# Designing a minibinder against a cupin domain

An arginine, long and positively charged, lies among the largely nonpolar strand residues at this site on a cupin domain-containing protein from Actinomycetota. Facing it is a helical minibinder of 72 residues.

Target: MRPPRRLCQSQPFEPRSRGPLKGVPDFSYPQPCFPALNGDFGHTQPVTPTGENPISNDDTLRPLGEAGSGERRPWGEFVILDDGPAAKVKRITVDPGQRLSYQSHDKRSEHWIVVQGKAIVTLNDVDHSVGAGGTIEIPVHTKHRVRNDGTTPVVFIEVQTGTYFGEDDIVRYEDDYGRAGS

Starting binder: QLSDFAVLAGLIQLRFKGYPLDEAIKIVAKNQGMSEEDVRKSLDKVMAMLFGKGNSDKQFERLFEKIEKAMQ

Computed backbone of the complex, before any changes:
């Protein structure tokens, strides 16, 4: 069934290059005025896009380890979505109130695409708030950490680019003065 | 203009909202003051960087399916 041609842009997209920081991408997209079922998009409570599963209404009960190669961690989980010669792609979930180590990598850059929640991303000791639909780039050698200060999961897609994507390419600064060059 | 990864992010978000890719491209273009051709170029560039030579629409849909499956 084709979606009807219903373009309701009562809040037009604002042009780029506004707000206090010129050149910062506008992460806001207008909500589509689509004759999509309000049940699908409005079924969630006023709580964020997170319902129980912010991407799909019916995918809330997924056993860890049945969707691709992945691993549960104290802060959440990751799943490897693709591992190729040019890039490695992970989905990362950060549970409410949790954060990853403050870390850097010597052989890769990372590009993060937030699909659910609001990530607080620390880059070289500066915090950035990145909500759903937003992105952030993490150049090689950049100290970075993500934390979830909210009450629902933060989910983002991490695209690694560079020369080497092994899990041993990591320097941890939060714990690194007690751990040798991890 | 949006970075190429920001274009990808917008397309992924619209795909999760139920828009097919060709409609998602139109929406991103309109919302960001870009031509559809420029949105297409950004998508092509990111898909080629991630997956190499190939059909960008198919590469994007495969990526989206992997993301969606992992969220299940």
């Amino acid at each position: 069934m084709r979606p009807p041609r219903r373009l309701c842009q009562s809040q037009p997209f604002e042009p780029r290059s506004r707000g206090p920081l010129k050149g910062v991408p506008d992460f806001s997209y207008p909500q589509p005025c689509f004759p999509a079922l309000n049940g699908d998009f409005g079924h969630t409570q006023p709580v964020t896009p997170t319902g129980e599963n912010p991407i799909s209404n019916d995918d809330t009960l997924r056993p860890l380890g049945e969707a691709g190669s992945g691993e549960r961690r104290p802060w959440g989980e990751f799943v490897i979505l693709d591992d190729g010669p040019a890039a490695k792609v992970k989905r990362i979930t950060v549970d409410p109130g949790q954060r990853l180590s403050y870390q850097s990598h010597d052989k890769r850059s990372e590009h993060w695409i937030v699909v659910q929640g609001k990530a607080i991303v620390t880059l070289n000791d500066v915090d950035h708030s990145v909500g759903a639909g937003g992105t952030i780039e993490i150049p090689v050698h950049t100290k970075h950490r993500v934390r979830n200060d909210g009450t629902t999961p933060v989910v983002f897609i991490e695209v690694q680019t560079g020369t080497y994507f092994g899990e041993d390419d990591i320097v941890r600064y939060e714990d690194d003065y007690g751990r040798a060059g991890s | 203009q949006l970075s190429d990864f920001a274009v990808l992010a917008g397309l992924i978000q619209l795909r999760f909202k139920g828009y097919p890719l060709d409609e998602a491209i139109k929406i991103v273009a309109k919302n960001q003051g870009m031509s559809e051709e420029d949105v297409r170029k950004s998508l092509d560039k990111v898909m080629a960087m991630l997956f190499g030579k190939g059909n960008s629409d198919k590469q994007f849909e495969r990526l989206f399916e992997k993301i969606e499956k992992a969220m299940q």

All structures and outcomes here come from computation, not experiment. Substitutions are always in the binder, and each variant is compared with the template, the best design so far.

## 1. Phe5Tyr

What does Phe5Tyr do to a first-helix ring that rests on target His111 and Val159? It is predicted to weaken binding. No reliable pose emerges, but a hydroxyl at the ring's tip may be hard to accommodate here.

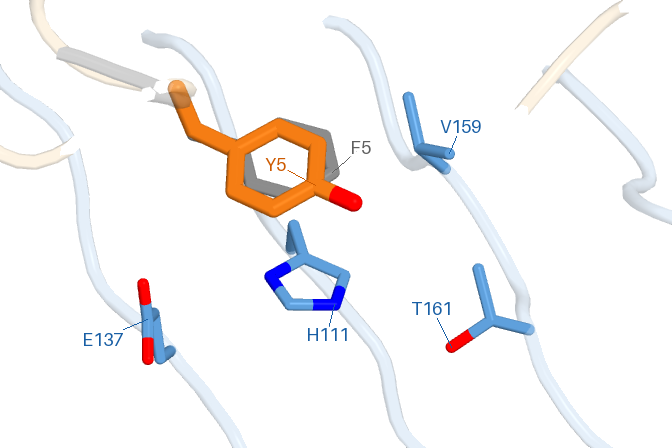
Phe5Tyr overlaid on the earlier pose near target His111 and Val159, with the old side chain gray, the new one orange and target residues blue. The close-ups each come from a single predicted structure, whose polar contacts are dashed; a bond that most other predictions lack is treated as absent in the text.

## 2. Ser3Glu + Phe5Val + Phe16Gly + Lys30Met

Ser3 grazes target Glu137, Phe5 meets His111 and Val159, Phe16 meets Ile55, and Lys30 has no steady partner. How does replacing them all fare? The variant underperforms in silico, and its placement is uncertain. Losing two aromatic rings is a plausible cause, though no substitution is isolated.

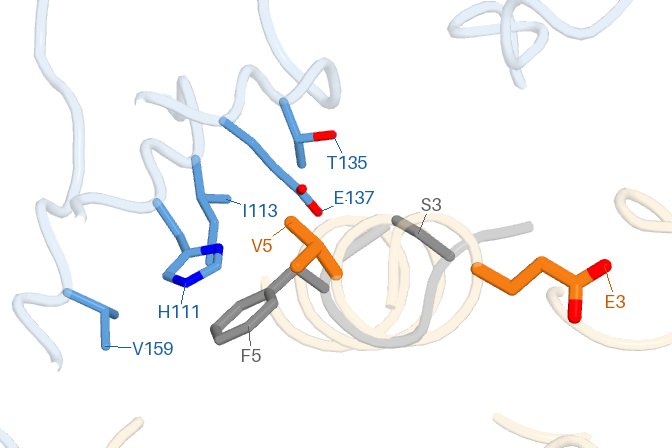
Phe5Val and Ser3Glu overlaid on the earlier pose near target His111, Glu137 and Val159.

## 3. Ala70Ser

In the fourth helix, Ala70 lies against target Arg91 and hydrogen-bonds to it through the backbone. What follows from Ala70Ser? The variant is predicted to bind far better and becomes the template. In a shifted pose, serine keeps the backbone bond, adds a side-chain bond to Arg91 and touches target Val79. A small hydroxyl probably suits the arginine's hydrogen-bond donors.

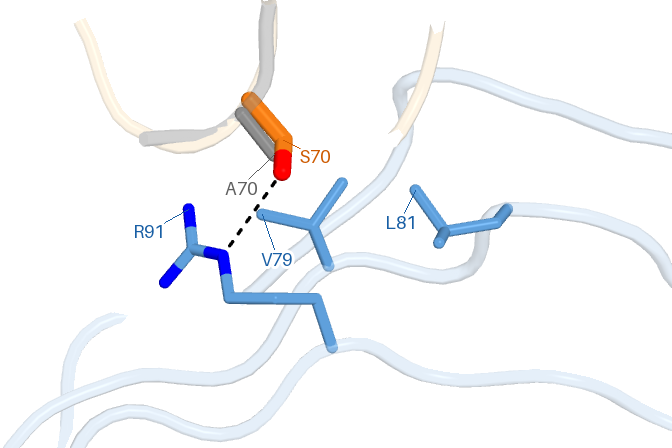
Ala70Ser near target Val79, Leu81 and Arg91, with the old binder overlaid on the new pose.

## 4. Phe5Trp + Lys17Ile + Gln32Glu + Lys45Arg

Phe5 starts out on target His111 and Val159, Lys17 skims Tyr29 and Gln31, Gln32 skims Phe27, and Lys45 has no lasting contact. What happens when they change together? The variant is superior by the score, and the whole set carries forward.

The binder repositions. Trp5 keeps the old partners, reaches target Glu137 and hydrogen-bonds to His111. Ile17 nestles against target Pro4, Leu7 and Pro30, Glu32 hydrogen-bonds to Tyr29, and Arg45 stays free. The indole's breadth and NH, or isoleucine's fit to nonpolar loops, could help, but credit cannot be divided.

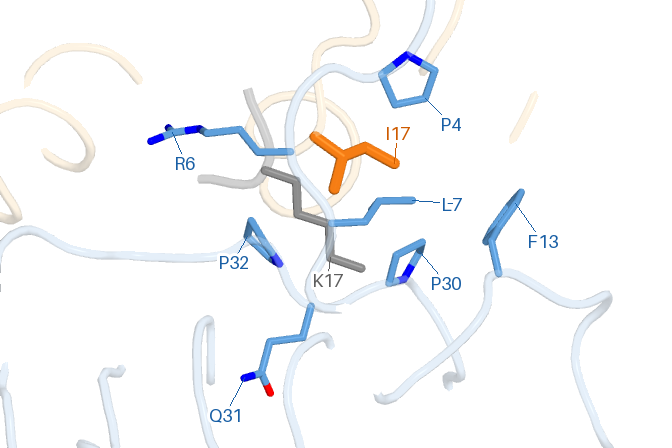
Lys17Ile near target Pro4, Leu7 and Pro30.

## 5. Glu23Asp

Does Glu23Asp matter, given that this second-helix residue has no steady target partner? Predicted binding is essentially unchanged, and the template stays. Aspartate keeps the charge and only brushes target Thr44, so probably little is at stake.

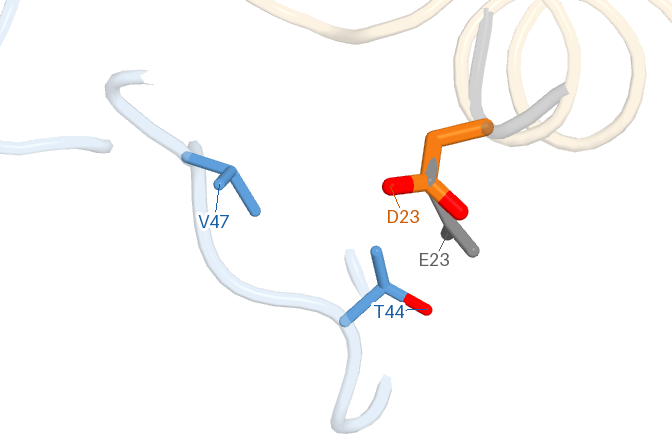
Ala-free close-up of Glu23Asp near target Thr44 and Val47.

## 6. Ala9His

Ala9 sits against target Ile113. How does Ala9His fare there? The model finds it far less likely to bind. Histidine retains Ile113, reaches target Gly133 and Thr135, and hydrogen-bonds to the Gly133 backbone. However, the pose shifts and binder Phe16 loses target Val115. The bulky ring may gain its contacts by displacing the helix.

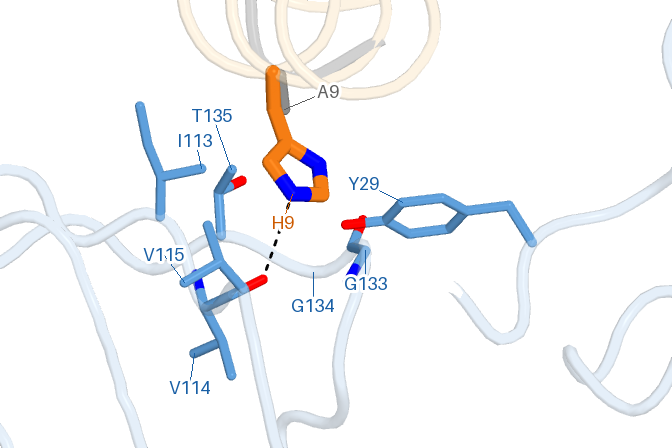
Ala9His near target Ile113, Gly133 and Thr135, with the old binder overlaid on the new pose.

## 7. Leu50Ala

Leu50, in the third helix, makes a backbone hydrogen bond to target Arg62. What is the effect of Leu50Ala? The variant performs about equally in silico and is not adopted. Alanine only grazes target Ala86, Ala87 and Val159, while binder Leu2, Val28 and Glu32 pick up target Leu21. Either leucine contributes little or the shifted pose compensates.

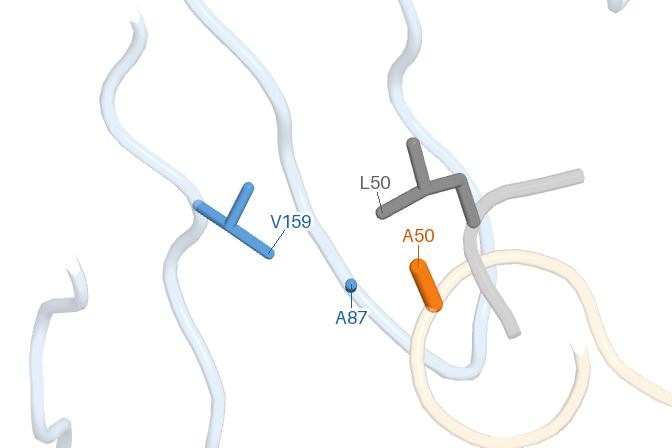
Leu50Ala near target Ala87 and Val159.

## 8. Leu63Arg

Leu63, in the fourth helix, lightly touches target Val89. How does Leu63Arg compare? It is predicted to weaken binding greatly, even though arginine forms a salt bridge with target Asp82. The contacts do not settle why; leucine may support the binder's own packing, or the charge may be costly beside a nonpolar surface.

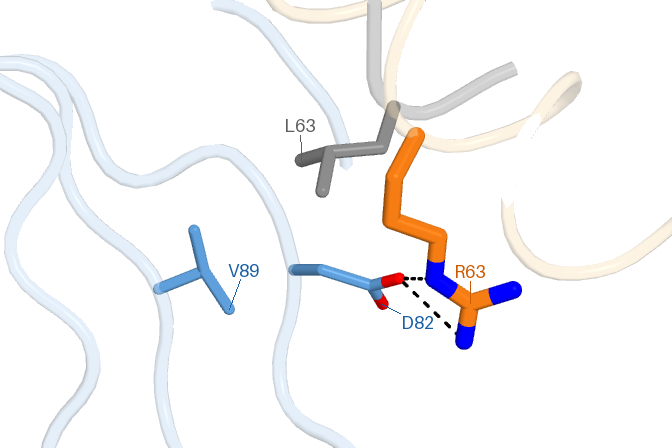
Leu63Arg near target Asp82 and Val89.

## 9. Ile12Met + Phe16Leu + Glu32Asp + Gly54Asp

Ile12 skims target Ile113 and Val115, Phe16 covers Pro32, Phe34 and Val115, Glu32 hydrogen-bonds to Tyr29, and Gly54 skims Leu61. What comes of changing this group? The variant is far inferior by the score. Leu16 retains only target Val115, and the other new residues have no steady partners. Reduced packing and the lost hydrogen bond may both contribute.

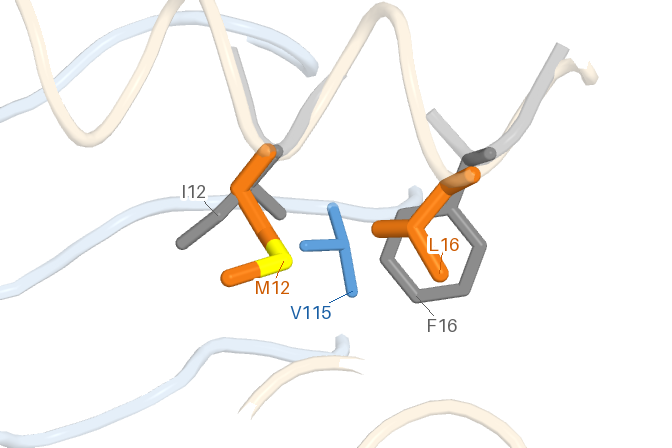
Phe16Leu and Ile12Met near target Val115, with the old binder overlaid on the new pose.

## 10. Ser70Val

Ser70 touches target Val79 and hydrogen-bonds to Arg91 through both backbone and side chain. What does Ser70Val do? Binding is predicted to be much worse. Valine leans on target Leu81 and Arg91 and keeps the backbone bond, but has no hydroxyl. Since alanine also trails serine, the side-chain bond is the likely advantage.

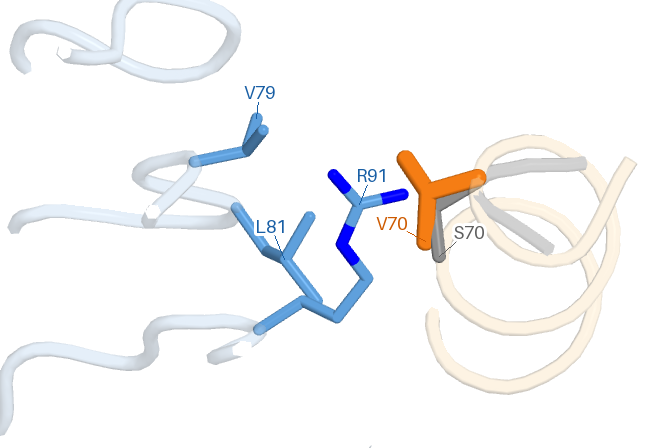
Ser70Val near target Val79, Leu81 and Arg91, with the old binder overlaid on the new pose.

## 11. Gln13Ala

Gln13 reaches from the first helix to target Ala132 and Gly133. How does Gln13Ala perform? It underperforms in silico. Alanine gives up both partners and meets target Phe27 in a shifted pose, suggesting that side-chain length is useful here.

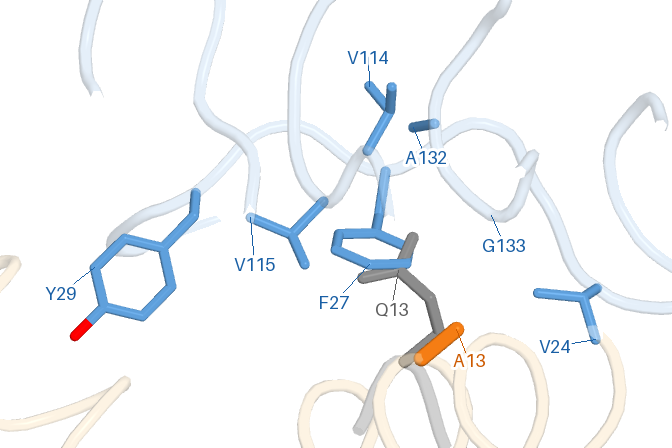
Gln13Ala near target Phe27, Ala132 and Gly133.

## 12. Lys69Asn

Lys69 holds no steady contact with the target. Does Lys69Asn make a difference? By the model, the variant is about as likely to bind, so the template stands. Asparagine finds no partner either, consistent with a position outside the interface.

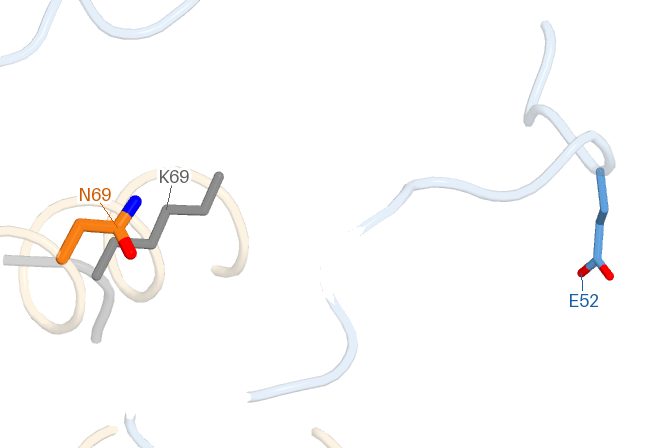
Lys69Asn near target Glu52.

## 13. Leu8Phe + Ala9Ser + Phe51Leu + Met71Tyr

Leu8 and Ala9 share target Ile113, Phe51 lies on Leu64 and Asp82, and Met71 contacts Phe34, Val115 and Val155. How do these substitutions fare together? The variant is predicted to bind far worse. Phe8 and Ser9 keep target Ile113, Leu51 merely grazes Asp82, and Tyr71 trades Phe34 for Tyr29. Crowding by the new rings or loss of Phe51's packing could be responsible, but neither is isolated.

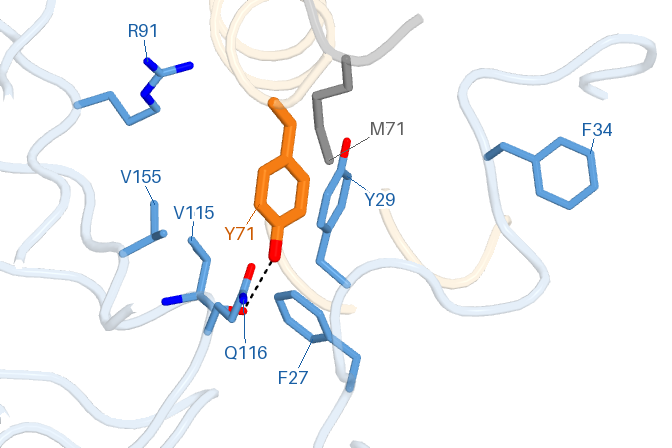
Met71Tyr near target Tyr29, Phe34, Val115 and Val155.

## 14. Gln13Met + Leu50Ile

In the template, Gln13 rests on target Ala132 and Gly133, and Leu50's backbone bonds to target Arg62. What does replacing both do? The pair is predicted to strengthen binding and enters the template.

Met13 keeps glutamine's partners and adds target Tyr29 and Val115, while Ile50 settles on Ala87 and Val159. As the pose adjusts, binder Lys66 forms a salt bridge with target Asp82. Methionine plausibly supplies the length that alanine lacks, with more nonpolar surface than glutamine, although neither substitution is tested alone.

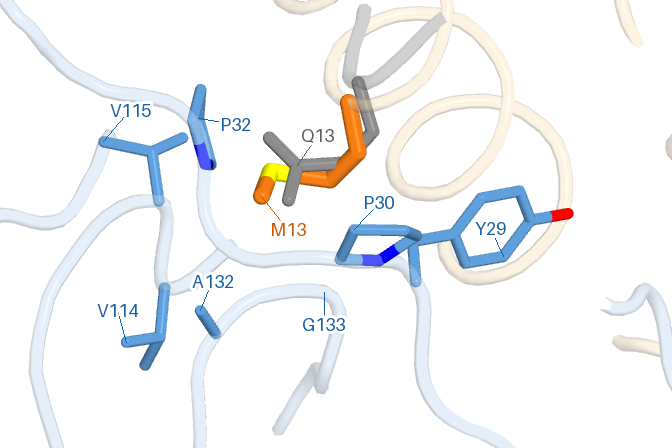
Gln13Met near target Tyr29, Val115, Ala132 and Gly133.

## 15. Arg62Lys

Binder Arg62, in the fourth helix, just brushes target Ser56. What does Arg62Lys change? The score is about level, and arginine stays. Lysine preserves the charge and has no steady partner, suggesting that the faint contact matters little.

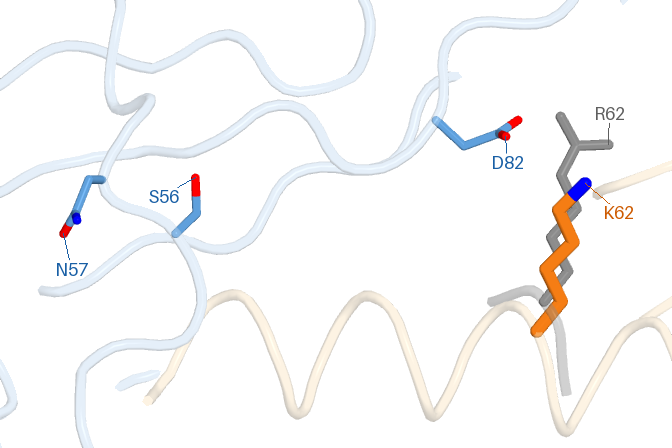
Arg62Lys near target Ser56, Asn57 and Asp82.

## 16. Trp5Ser + Ala6Asp + Leu14Ile + Val28Gly

Trp5 engages target His111, Glu137 and Val159, Ala6 grazes Thr135, Leu14 lies on Phe13 and Tyr29, and Val28 grazes Tyr29. What results from replacing them? The variant is inferior by the score. Ser5 hydrogen-bonds to target Glu137 and Asp6 to Thr135, while Ile14 and Gly28 lack steady partners. The new bonds apparently fail to repay the lost packing, though no single substitution can be blamed.

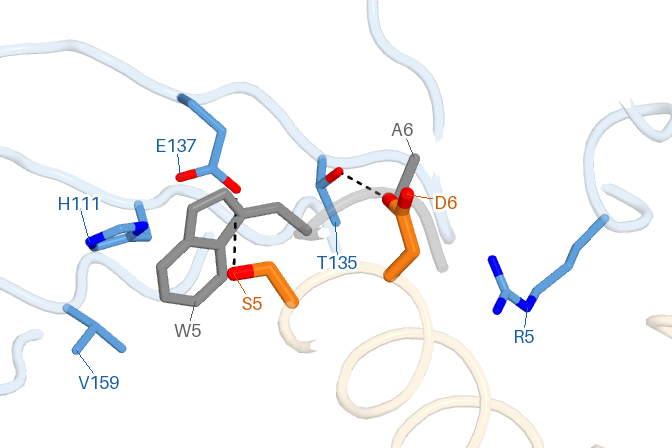
Trp5Ser and Ala6Asp near target His111, Thr135, Glu137 and Val159.

## What the target wants

Variant 14 is the best overall, with a confidently modelled interface, and is predicted to bind far better than the start. It carries Phe5Trp + Gln13Met + Lys17Ile + Gln32Glu + Lys45Arg + Leu50Ile + Ala70Ser.

Final binder: QLSDWAVLAGLIMLRFIGYPLDEAIKIVAKNEGMSEEDVRKSLDRVMAMIFGKGNSDKQFERLFEKIEKSMQ

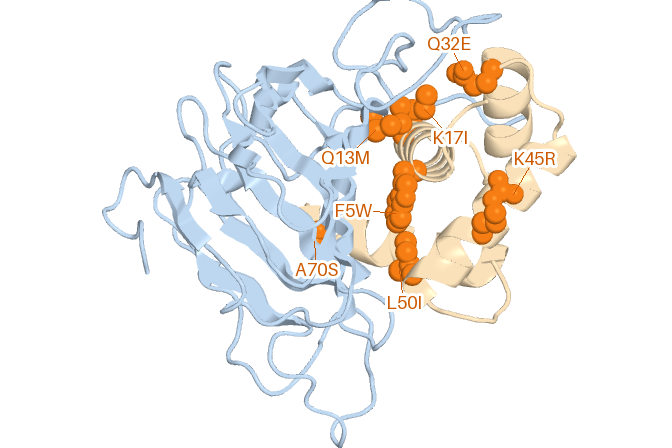
The final complex, with the target pale blue, the binder pale orange and side chains that differ from the start as orange spheres.

The predictions most clearly favor serine at binder position 70, hydrogen-bonding to target Arg91. Along the first helix, they favor a small residue at 9 against target Ile113 and, on evidence largely from grouped substitutions, tryptophan at 5 by His111 and Val159, a long nonpolar chain at 13 reaching Val115 and Ala132, an aromatic ring at 16 by Phe34, and isoleucine at 17 by Leu7. Binder Ile50, Phe51, Ile67 and Met71 add nonpolar packing, and Lys66 pairs with target Asp82.

Binder positions 23, 62 and 69 tolerate the polar replacements tried. The predictions disfavor tyrosine at 5, histidine at 9, alanine at 13, arginine at 63 and valine at 70, and they caution against trading established packing for a new hydrogen bond or salt bridge.